# Mutating an antibody against an HPr family protein

The target is an HPr family phosphocarrier protein from Candidatus Poseidoniia, or possibly one domain of it. The site spans two helices, with neighbouring strands and loops. The binder is an antibody Fv.

Target sequence: MAVENLVTVTNPVGLHARPVAQIVELARSLEVVITINKGETVGHGHSTLSMLAMGVVTGDEVVVRATGKDAEIAVQEVLAVLTSREPS

Starting antibody: VH: EVQLVESGGGLVQPGGSLRLSCVASGFDFKRYQMNWVRQAPGKGLEWLSYIGLISTLKYYADSVKGRFTISRDNAKNSMYLQMNSLRAEDTAVYYCVRILYIFDDSGVPKPQISWGQGTLVTVSS VL: DIVMTQSPLSLPVTPGEPASISCRSSQSLLQSRHNFLDWYLQKPGQSPQLLIYLASNRESGVPDRFSGSGSGTDFTLKISRVEAEDVGVYYCMQSLPPYTFGQGTRLEIK

A model of the two together, with the target as the first chain:
């Protein structure tokens, strides 16, 4: 199963350490491979460093992709992380 | 058949606490995020809280942040709302709600939306 | 939070006449070709029930006199011919977590 969604990041801290940690935990807890794209820059859901290095900030548009058994649920959860309004 | 059954509502004094429960059936509960939504008498719907599939995915509306705590017990197919420091404005019917869209290769998302019947919380001296 | 603004808040309608309810969001709800905007009807004494999902798709069992349209930030629910059973409060909800509801539109028979 392959799923992707374009999302505008409304999380006030962008793809900072806490949102990244949540996505890494999702990738480890589910049967899924997650990637996030900002243009040509790719962050891998199992890699904290790759996602932090993307430099995603509030207002950026990214494509969330997931493959695997849990892909549909994983994309929904990553959307929740990226659209969360809670300050870190 | 999906069913969501809330319980634990009742009369409580301001400053008091209540714990609401939602028991789910008819789906694989542990694989779904869940929500609480409330409606004060004669008022509109207010989303309150979200709980995801991992322990750090909990979100709260500003109106309840710091006072309410969402939790789940997947072994019991149950979600909870611990409500502390209750105020008169917390008087409402509280709903347990599943809100999700399943995306597949067909390109037509399938809604997974179910509402419970609600449980009434009254905060009054 | 994404703010949802409904108009009108009160909608008295003569039976058999059309009705239209507007919902505007503070941010685009369009994600990967889908608009994350749902419409609910809450009849007196009942839990909210889904009418329209993802802006334009009717839920099973919803009469075809109900239709949804719009994209991005502006959405409309239309009832082509209002019937007595349509009385209640209509809510739009943006369905990108965390969710938010519009204020509601009370539809009444005048």
């Amino acid at each position: 199963m392959a799923v992707e969604n374009l999302v505008t990041v409304t999380n006030p801290v962008g793809l900072h350490a806490r949102p990244v940690a949540q996505i890494v935990e999702l990738a480890r807890s589910l049967e899924v491979v997650i990637t996030i794209n900002k243009g040509e820059t790719v962050g891998h859901g199992h890699s904290t460093l790759s996602m932090l290095a993307m430099g995603v900030v509030t207002g950026d548009e990214v494509v969330v992709r997931a493959t695997g058994k849990d892909a549909e649920i994983a994309v929904q959860e990553v959307l929740a992380v990226l659209t969360s309004r809670e300050p870190s | 058949e999906v069913q969501l059954v809330e319980s634990g509502g009742g009369l409580v004094q301001p400053g008091g606490s209540l714990r609401l429960s939602c028991v789910a059936s008819g789906f694989d509960f542990k694989r779904y995020q869940m929500n609480w939504v409330r409606q004060a008498p004669g008022k509109g719907l207010e989303w309150l809280s979200y709980i995801g599939l991992i322990s750090t995915l909990k979100y709260y509306a500003d109106s309840v942040k710091g006072r309410f705590t969402i939790s789940r017990d997947n072994a019991k197919n149950s979600m909870y709302l611990q409500m502390n420091s209750l105020r008169a404005e917390d008087t409402a019917v509280y709903y347990c709600v599943r809100i999700l869209y399943i995306f597949d290769d067909s390109g037509v998302p399938k809604p997974q939306i179910s509402w419970g019947q609600g449980t009434l919380v009254t905060v009054s001296s | 939070d994404i703010v949802m603004t409904q108009s009108p808040l009160s909608l008295p309608v003569t039976p058999g006449e059309p009705a239209s309810i507007s919902c505007r969001s503070s941010q685009s709800l369009l994600q990967s070709r889908h608009n994350f905007l749902d419409w609910y009807l809450q009849k007196p004494g009942q839990s909210p029930q889904l009418l329209i999902y993802l802006a334009s798709n009717r839920e099973s069992g919803v009469p075809d006199r109900f239709s949804g349209s719009g994209s991005g930030t502006d959405f409309t629910l239309k009832i082509s011919r209002v019937e007595a059973e349509d009385v209640g409060v209509y809510y739009c909800m943006q369905s990108l977590p965390p969710y938010t509801f519009g204020q509601g539109t009370r539809l009444e028979i005048k």

All structures and binding changes here are computed, and none was measured in the lab. Numbering runs sequentially along each chain. Antibody residues are marked heavy or light, and other numbered residues belong to the target. Each mutant is built on and compared with the reference, the best design so far.

1. Heavy Ile54, in CDR-H2, packs against target Gln22, Glu25 and Leu26, while light Ser32, in CDR-L1, grazes Leu6. Would heavy Ile54→Val with light Ser32→Tyr be a step backward? Prediction: yes, binding worsens. The mutant cannot be placed reliably on the target, so its contacts are unknown. Valine may fill the helix surface less well, or tyrosine may be too bulky.

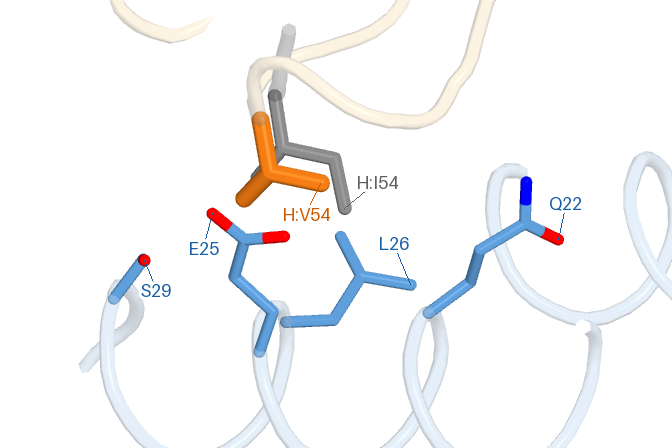
Heavy Ile54→Val beside target Gln22, Glu25, Leu26 and Ser29, with the old side chain gray, the new one orange and the target's residues blue. Dashes in these pictures mark polar contacts in a single prediction; a bond that most other predictions lack is treated as absent in the text.

2. Heavy Arg31, in CDR-H1, forms a salt bridge with target Asp70, rests on Ile73 and lies near the positive Lys69. In CDR-H2, heavy Thr56 hydrogen-bonds to Gln22 and Glu25, and heavy Leu57 touches Gln22. What's the verdict on heavy Arg31→Lys, Thr56→Ser and Leu57→Ile? Prediction: favourable, binding improves. Lysine keeps the bridge without crowding Lys69, serine keeps both hydrogen bonds, and isoleucine adds Glu77 and Val81. Broader packing may help, though the credit cannot be divided. This becomes the reference.

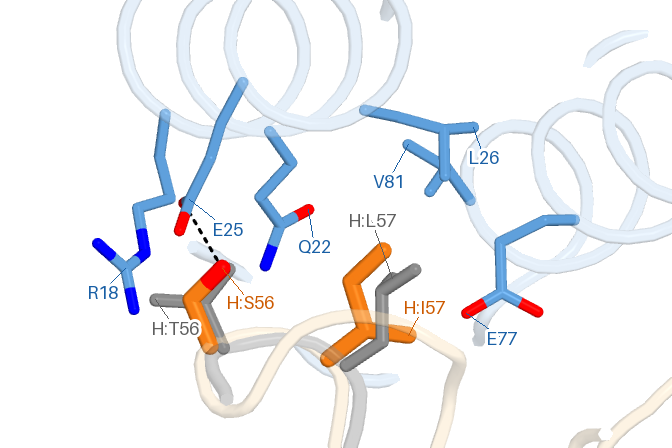
Heavy Leu57→Ile and Thr56→Ser with target Arg18, Gln22, Glu25, Leu26, Glu77 and Val81.

3. Heavy Ile57 lies against target Gln22, Glu77 and Val81. Light Gln31, in CDR-L1, touches Thr8 and hydrogen-bonds to its backbone. Would heavy Ile57→Gln with light Gln31→Thr strengthen the grip? Prediction: no, it weakens greatly. No dependable pose emerges. A polar amide may suit Val81 poorly, and threonine may be too short to reach Thr8.

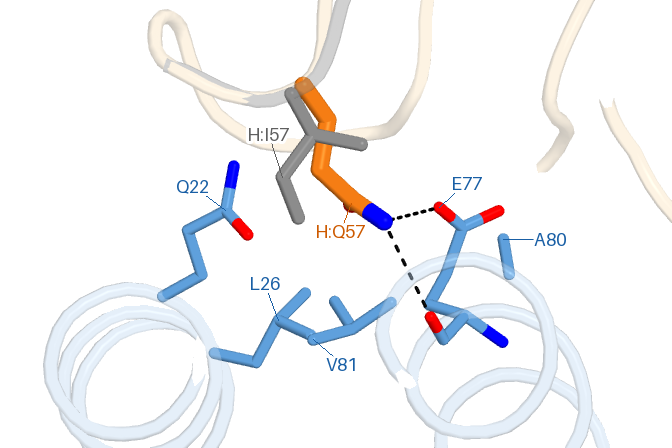
Heavy Ile57→Gln with target Gln22, Leu26, Glu77, Ala80 and Val81.

4. In CDR-H3, heavy Asp104 brushes target Met1 and Glu72, and heavy Asp105 brushes Ala2. Would heavy Asp104→Ser and Asp105→Ser set the binder back? Prediction: no, they are a step forward. The serines only skim Ala2, Glu4 and Asn5, while heavy Gln33 gains a hydrogen bond to Glu77. Removing two negative charges near an acidic surface probably eases repulsion. Both carry forward.

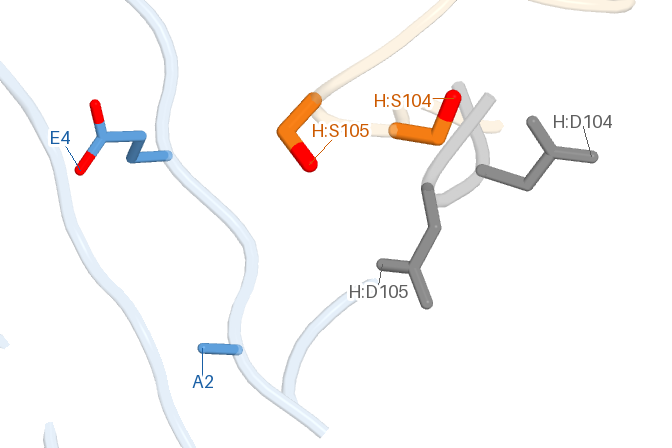
Heavy Asp104→Ser and Asp105→Ser near target Ala2 and Glu4, with the old binder laid onto the new pose.

5. In CDR-H2, heavy Leu53 contacts target Leu26, Ile73 and Glu77, its backbone hydrogen-bonding to Glu77. Heavy Ser55 has no lasting contact. What's the verdict on heavy Leu53→Pro and Ser55→Pro? Prediction: favourable, with stronger binding. The first proline keeps Leu26 and Glu77 but loses Ile73 and the hydrogen bond, and the second grazes Glu25. Heavy Lys31 trades Ile73 for Leu30 and a salt bridge to Glu31. The prolines may stiffen the loop in a useful shape. This becomes the reference.

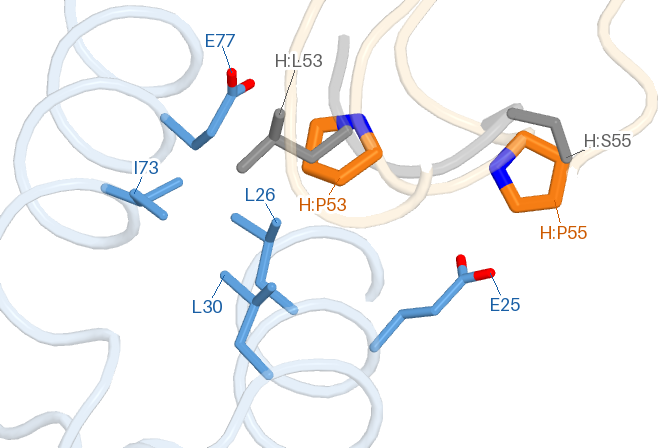
Heavy Leu53→Pro and Ser55→Pro with target Glu25, Leu26, Leu30, Ile73 and Glu77.

6. In CDR-H3, the backbone of heavy Tyr101 hydrogen-bonds to target Gln76, and heavy Ile102 rests on Glu72. Would heavy Tyr101→Ile with Ile102→Leu tighten the grip? Prediction: yes, binding strengthens. The backbone bond survives, and leucine covers Glu72, Ile73 and Gln76. Heavy Lys110 gains a salt bridge to Glu72, though heavy Phe103 leaves Val75 and Leu79. The loop seems to sit better along this helix. Both mutations join the reference.

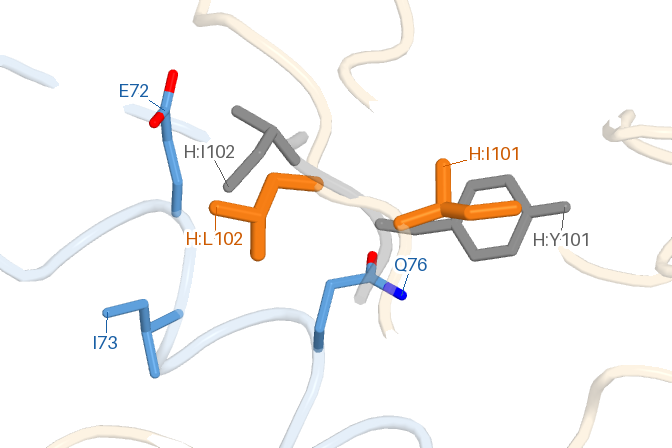
Heavy Ile102→Leu and Tyr101→Ile with target Glu72, Ile73 and Gln76.

7. Heavy Ser56 hydrogen-bonds through its backbone to target Gln22. Light Leu96, in CDR-L3, skims Leu79, Thr83 and Arg85. Would heavy Ser56→Leu with light Leu96→Ile be a step backward? Prediction: yes, binding worsens sharply. The new leucine packs against Glu25 and Leu26 without the hydrogen bond, and the isoleucine meets Thr83. Heavy Pro53 loses Leu26, and heavy Lys31 loses Leu30 and Glu31. Added bulk may push CDR-H2 out of place.

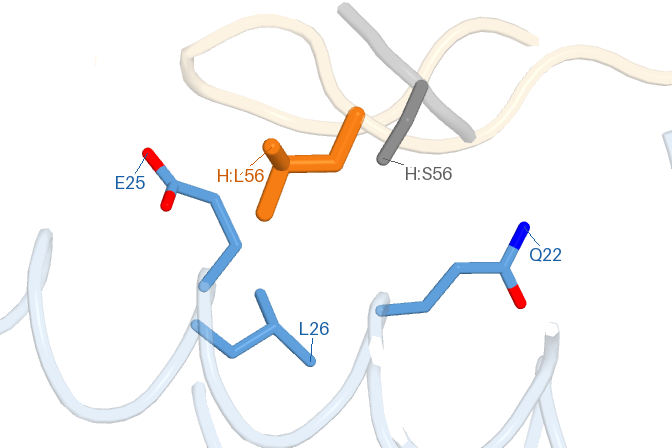
Heavy Ser56→Leu with target Gln22, Glu25 and Leu26.

8. Heavy Gln33, in CDR-H1, now only grazes target Glu77, and heavy Leu100, in CDR-H3, packs against Gln76. What's the verdict on heavy Gln33→Asn with Leu100→Asp? Prediction: unfavourable, with weaker binding. Asparagine hydrogen-bonds to Glu77 and aspartate to Gln76, but the aspartate also brings negative charge close to Glu77. Heavy Pro53, Leu102 and Phe103 each lose some packing. The new bonds apparently cannot repay these costs.

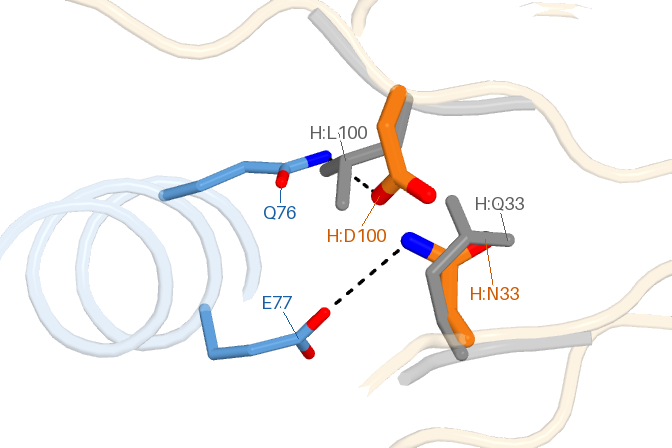
Heavy Leu100→Asp and Gln33→Asn with target Gln76 and Glu77.

9. Heavy Gln33 and Leu100 sit by target Glu77 and Gln76, while heavy Lys58, in CDR-H2, has no regular contact. Would heavy Gln33→Asn, Lys58→Ile and Leu100→Asp strengthen the grip? Prediction: no, they weaken it. The same two hydrogen bonds form, and the isoleucine stays clear of the target. No close charge conflict appears this time, so losing leucine's nonpolar packing may itself matter.

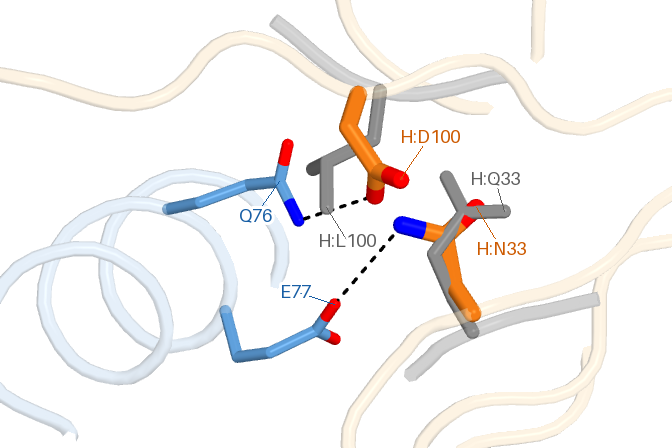
Heavy Leu100→Asp and Gln33→Asn beside target Gln76 and Glu77.

10. Heavy Lys58 is off the interface, and heavy Leu100 leans on target Gln76. Would heavy Lys58→Ile and Leu100→Asp by themselves be a step backward? Prediction: yes, a large one. The aspartate sits near Glu77 with no bond to Gln76, and heavy Leu102 also loses Gln76. This differs from mutant 9 only at heavy position 33, suggesting that asparagine there softens the loss.

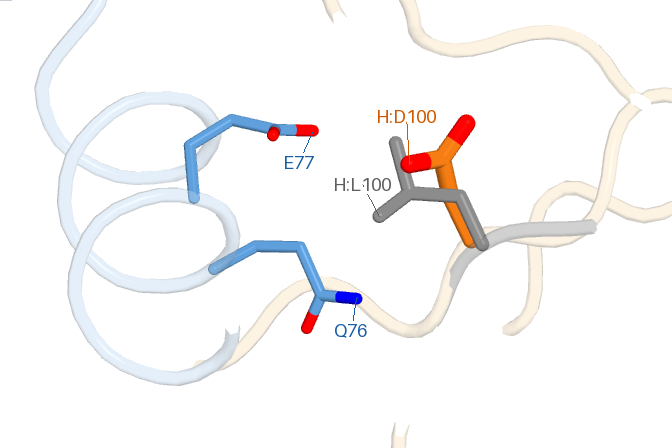
Heavy Leu100→Asp with target Gln76 and Glu77.

11. Heavy Leu100 contacts target Gln76, and heavy Ser105 skims Ala2, Val3 and Glu72. Light Pro97, in CDR-L3, rests on Ala80. What's the verdict on heavy Leu100→Ile, heavy Ser105→Arg and light Pro97→Leu? Prediction: unfavourable, binding weakens. The light-chain leucine adds Ser84 and a backbone bond with Arg85, but isoleucine only brushes Gln76 and arginine finds no partner. Heavy Leu102 loses its packing along the helix, which plausibly outweighs the gains.

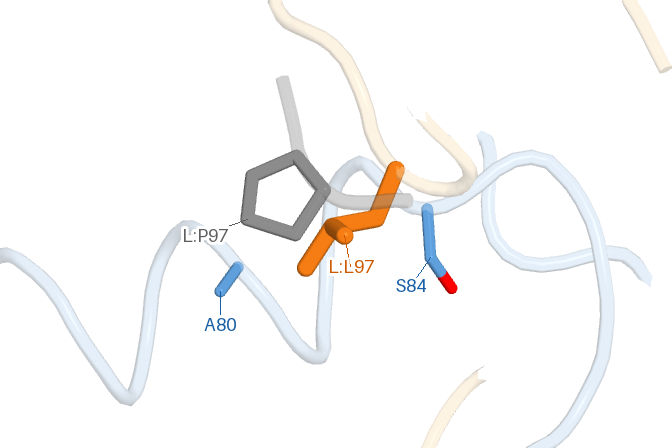
Light Pro97→Leu with target Ala80 and Ser84.

12. Neither heavy Asp28, in CDR-H1, nor heavy Lys58 touches the target consistently. Would heavy Asp28→Thr with Lys58→Ile strengthen the grip? Prediction: no, binding stays roughly where it was. Neither replacement makes contact, and the reference stands. This points to the aspartate as the likelier culprit in mutants 9 and 10.

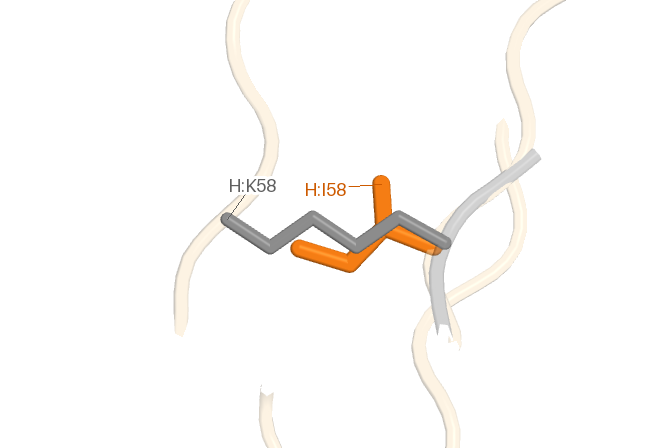
Heavy Lys58→Ile, with no target residue close enough to be drawn.

13. Heavy Leu100 packs against target Gln76, while heavy Gln112, also in CDR-H3, has no stable contact. Would heavy Leu100→Asp with Gln112→Lys set the binder back? Prediction: yes, binding is much worse. Aspartate scarcely reaches Gln76, and lysine stays unengaged. Heavy Phe103 gains Asn5 and Val75 as heavy Leu102 loses Glu72 and Ile73, suggesting that the loop slips.

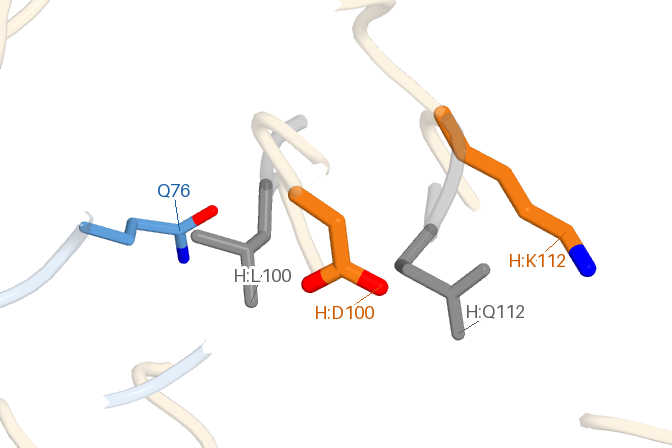
Heavy Leu100→Asp and Gln112→Lys with target Gln76.

14. Heavy Ile99 has no persistent contact, and its neighbour heavy Leu100 rests on target Gln76. What's the verdict on heavy Ile99→Met with Leu100→Asp? Prediction: unfavourable, with weaker binding. Methionine adds no contact, and light Pro98 loses its backbone bond to Arg85. Aspartate again exchanges packing for a place near the acidic Glu77, probably a poor trade.

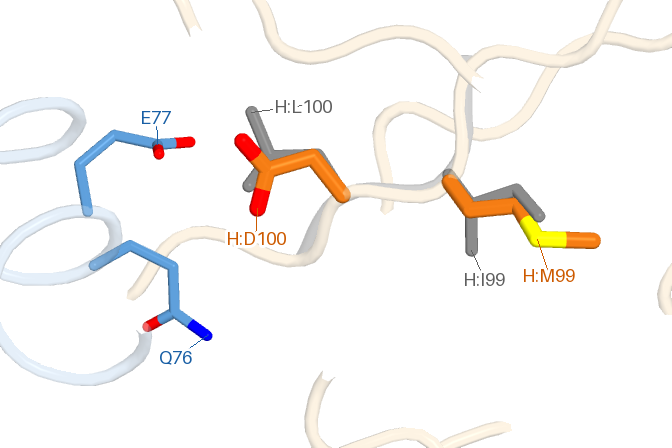
Heavy Leu100→Asp and Ile99→Met with target Gln76 and Glu77.

15. Heavy Pro111, in CDR-H3, stays off the target, while light Ser32 now hydrogen-bonds to the backbone of target Leu6. Would heavy Pro111→Ala with light Ser32→Gly tighten the grip? Prediction: no, it loosens. Glycine bonds to Leu6 through its own backbone, but light Gln31 loses Val7 and Leu79, and heavy Leu102 loses Gln76. Either mutation could make its loop too flexible.

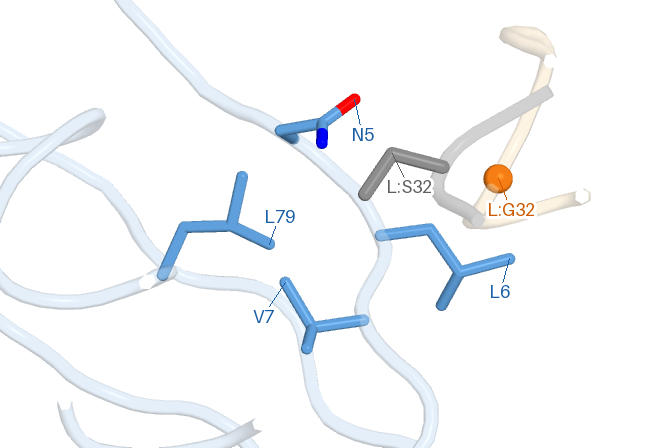
Light Ser32→Gly with target Asn5, Leu6, Val7 and Leu79.

16. Heavy Lys31 packs against target Leu30 and Asp70 and forms salt bridges with Glu31 and Asp70, near Lys69. Light Ser32 bonds to the Leu6 backbone. Would heavy Lys31→Arg with light Ser32→Gly be a step backward? Prediction: yes, binding worsens. Arginine keeps both bridges but loses the packing. Glycine again bonds to Leu6 while light Gln31 loses Leu79. Mutants 15 and 16 share the glycine, making it a suspect, though arginine may contribute.

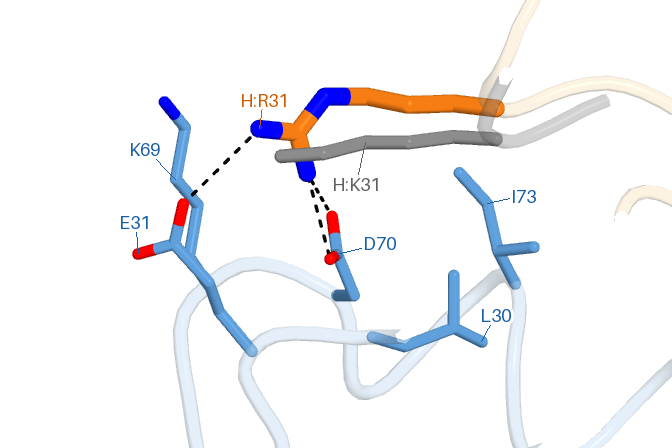
Heavy Lys31→Arg with target Leu30, Glu31, Lys69, Asp70 and Ile73.

17. Heavy Tyr32, in CDR-H1, contacts target Ile73. Heavy Tyr59, in CDR-H2, covers Ser84 and Glu86, and heavy Leu100 meets Gln76. What's the verdict on heavy Tyr32→Phe, Tyr59→Lys and Leu100→Tyr? Prediction: strongly unfavourable, with much weaker binding. Phenylalanine keeps Ile73, lysine replaces ring packing with a hydrogen bond to Ser84, and the new tyrosine reaches Glu72 and Ile73. Heavy Leu102 loses Glu72 and heavy Ile57 loses Val81. Crowding in CDR-H3 or the missing ring could be responsible.

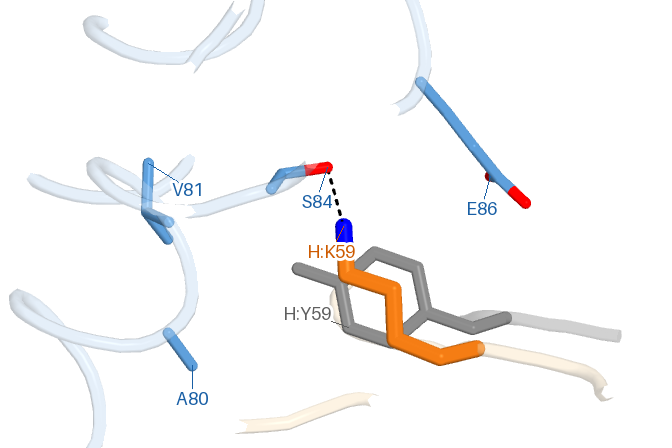
Heavy Tyr59→Lys with target Ala80, Val81, Ser84 and Glu86.

The best design is mutant 6, which also carries the mutations of mutants 2, 4 and 5. It is predicted to bind far better than the starting antibody, with a confidently modelled interface.

Final antibody: VH: EVQLVESGGGLVQPGGSLRLSCVASGFDFKKYQMNWVRQAPGKGLEWLSYIGPIPSIKYYADSVKGRFTISRDNAKNSMYLQMNSLRAEDTAVYYCVRILILFSSSGVPKPQISWGQGTLVTVSS VL: DIVMTQSPLSLPVTPGEPASISCRSSQSLLQSRHNFLDWYLQKPGQSPQLLIYLASNRESGVPDRFSGSGSGTDFTLKISRVEAEDVGVYYCMQSLPPYTFGQGTRLEIK

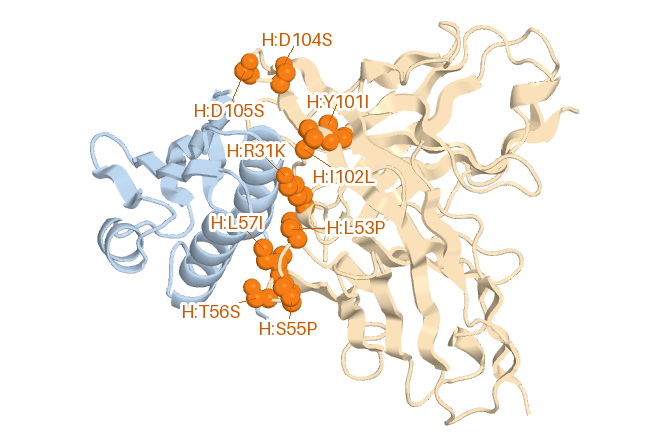
The whole final complex, with the target pale blue, the binder pale orange and side chains that differ from the start as orange spheres.

Because mutations came in groups, preferences at single positions are inferences. The predictions favor nonpolar packing along both target helices. Heavy Pro53, Ile54 and Ile57 cover the Gln22, Leu26 and Val81 surface, with a small residue at heavy 56 bonding to Gln22. Heavy Leu100 and Leu102 cover Gln76, Glu72 and Ile73, and heavy Tyr59 lays a ring over Ser84 and Glu86.

At the acidic edges, the predictions favor positive charge, with heavy Lys31 facing Glu31 and Asp70 and heavy Lys110 facing Glu72, and neutral serines at heavy 104 and 105. Light Gln31 and Ser32 offer polar side chains to the backbone of target Thr8 and Leu6, while light Pro97 and Pro98 rest on Ala80 and Arg85.

The clearest thing to avoid is aspartate at heavy 100, since every mutant carrying it has weaker predicted binding. Bulk at heavy 56, a polar residue at heavy 57 and glycine or tyrosine at light 32 also look unpromising. The predictions do not favor new hydrogen bonds gained at the expense of existing packing.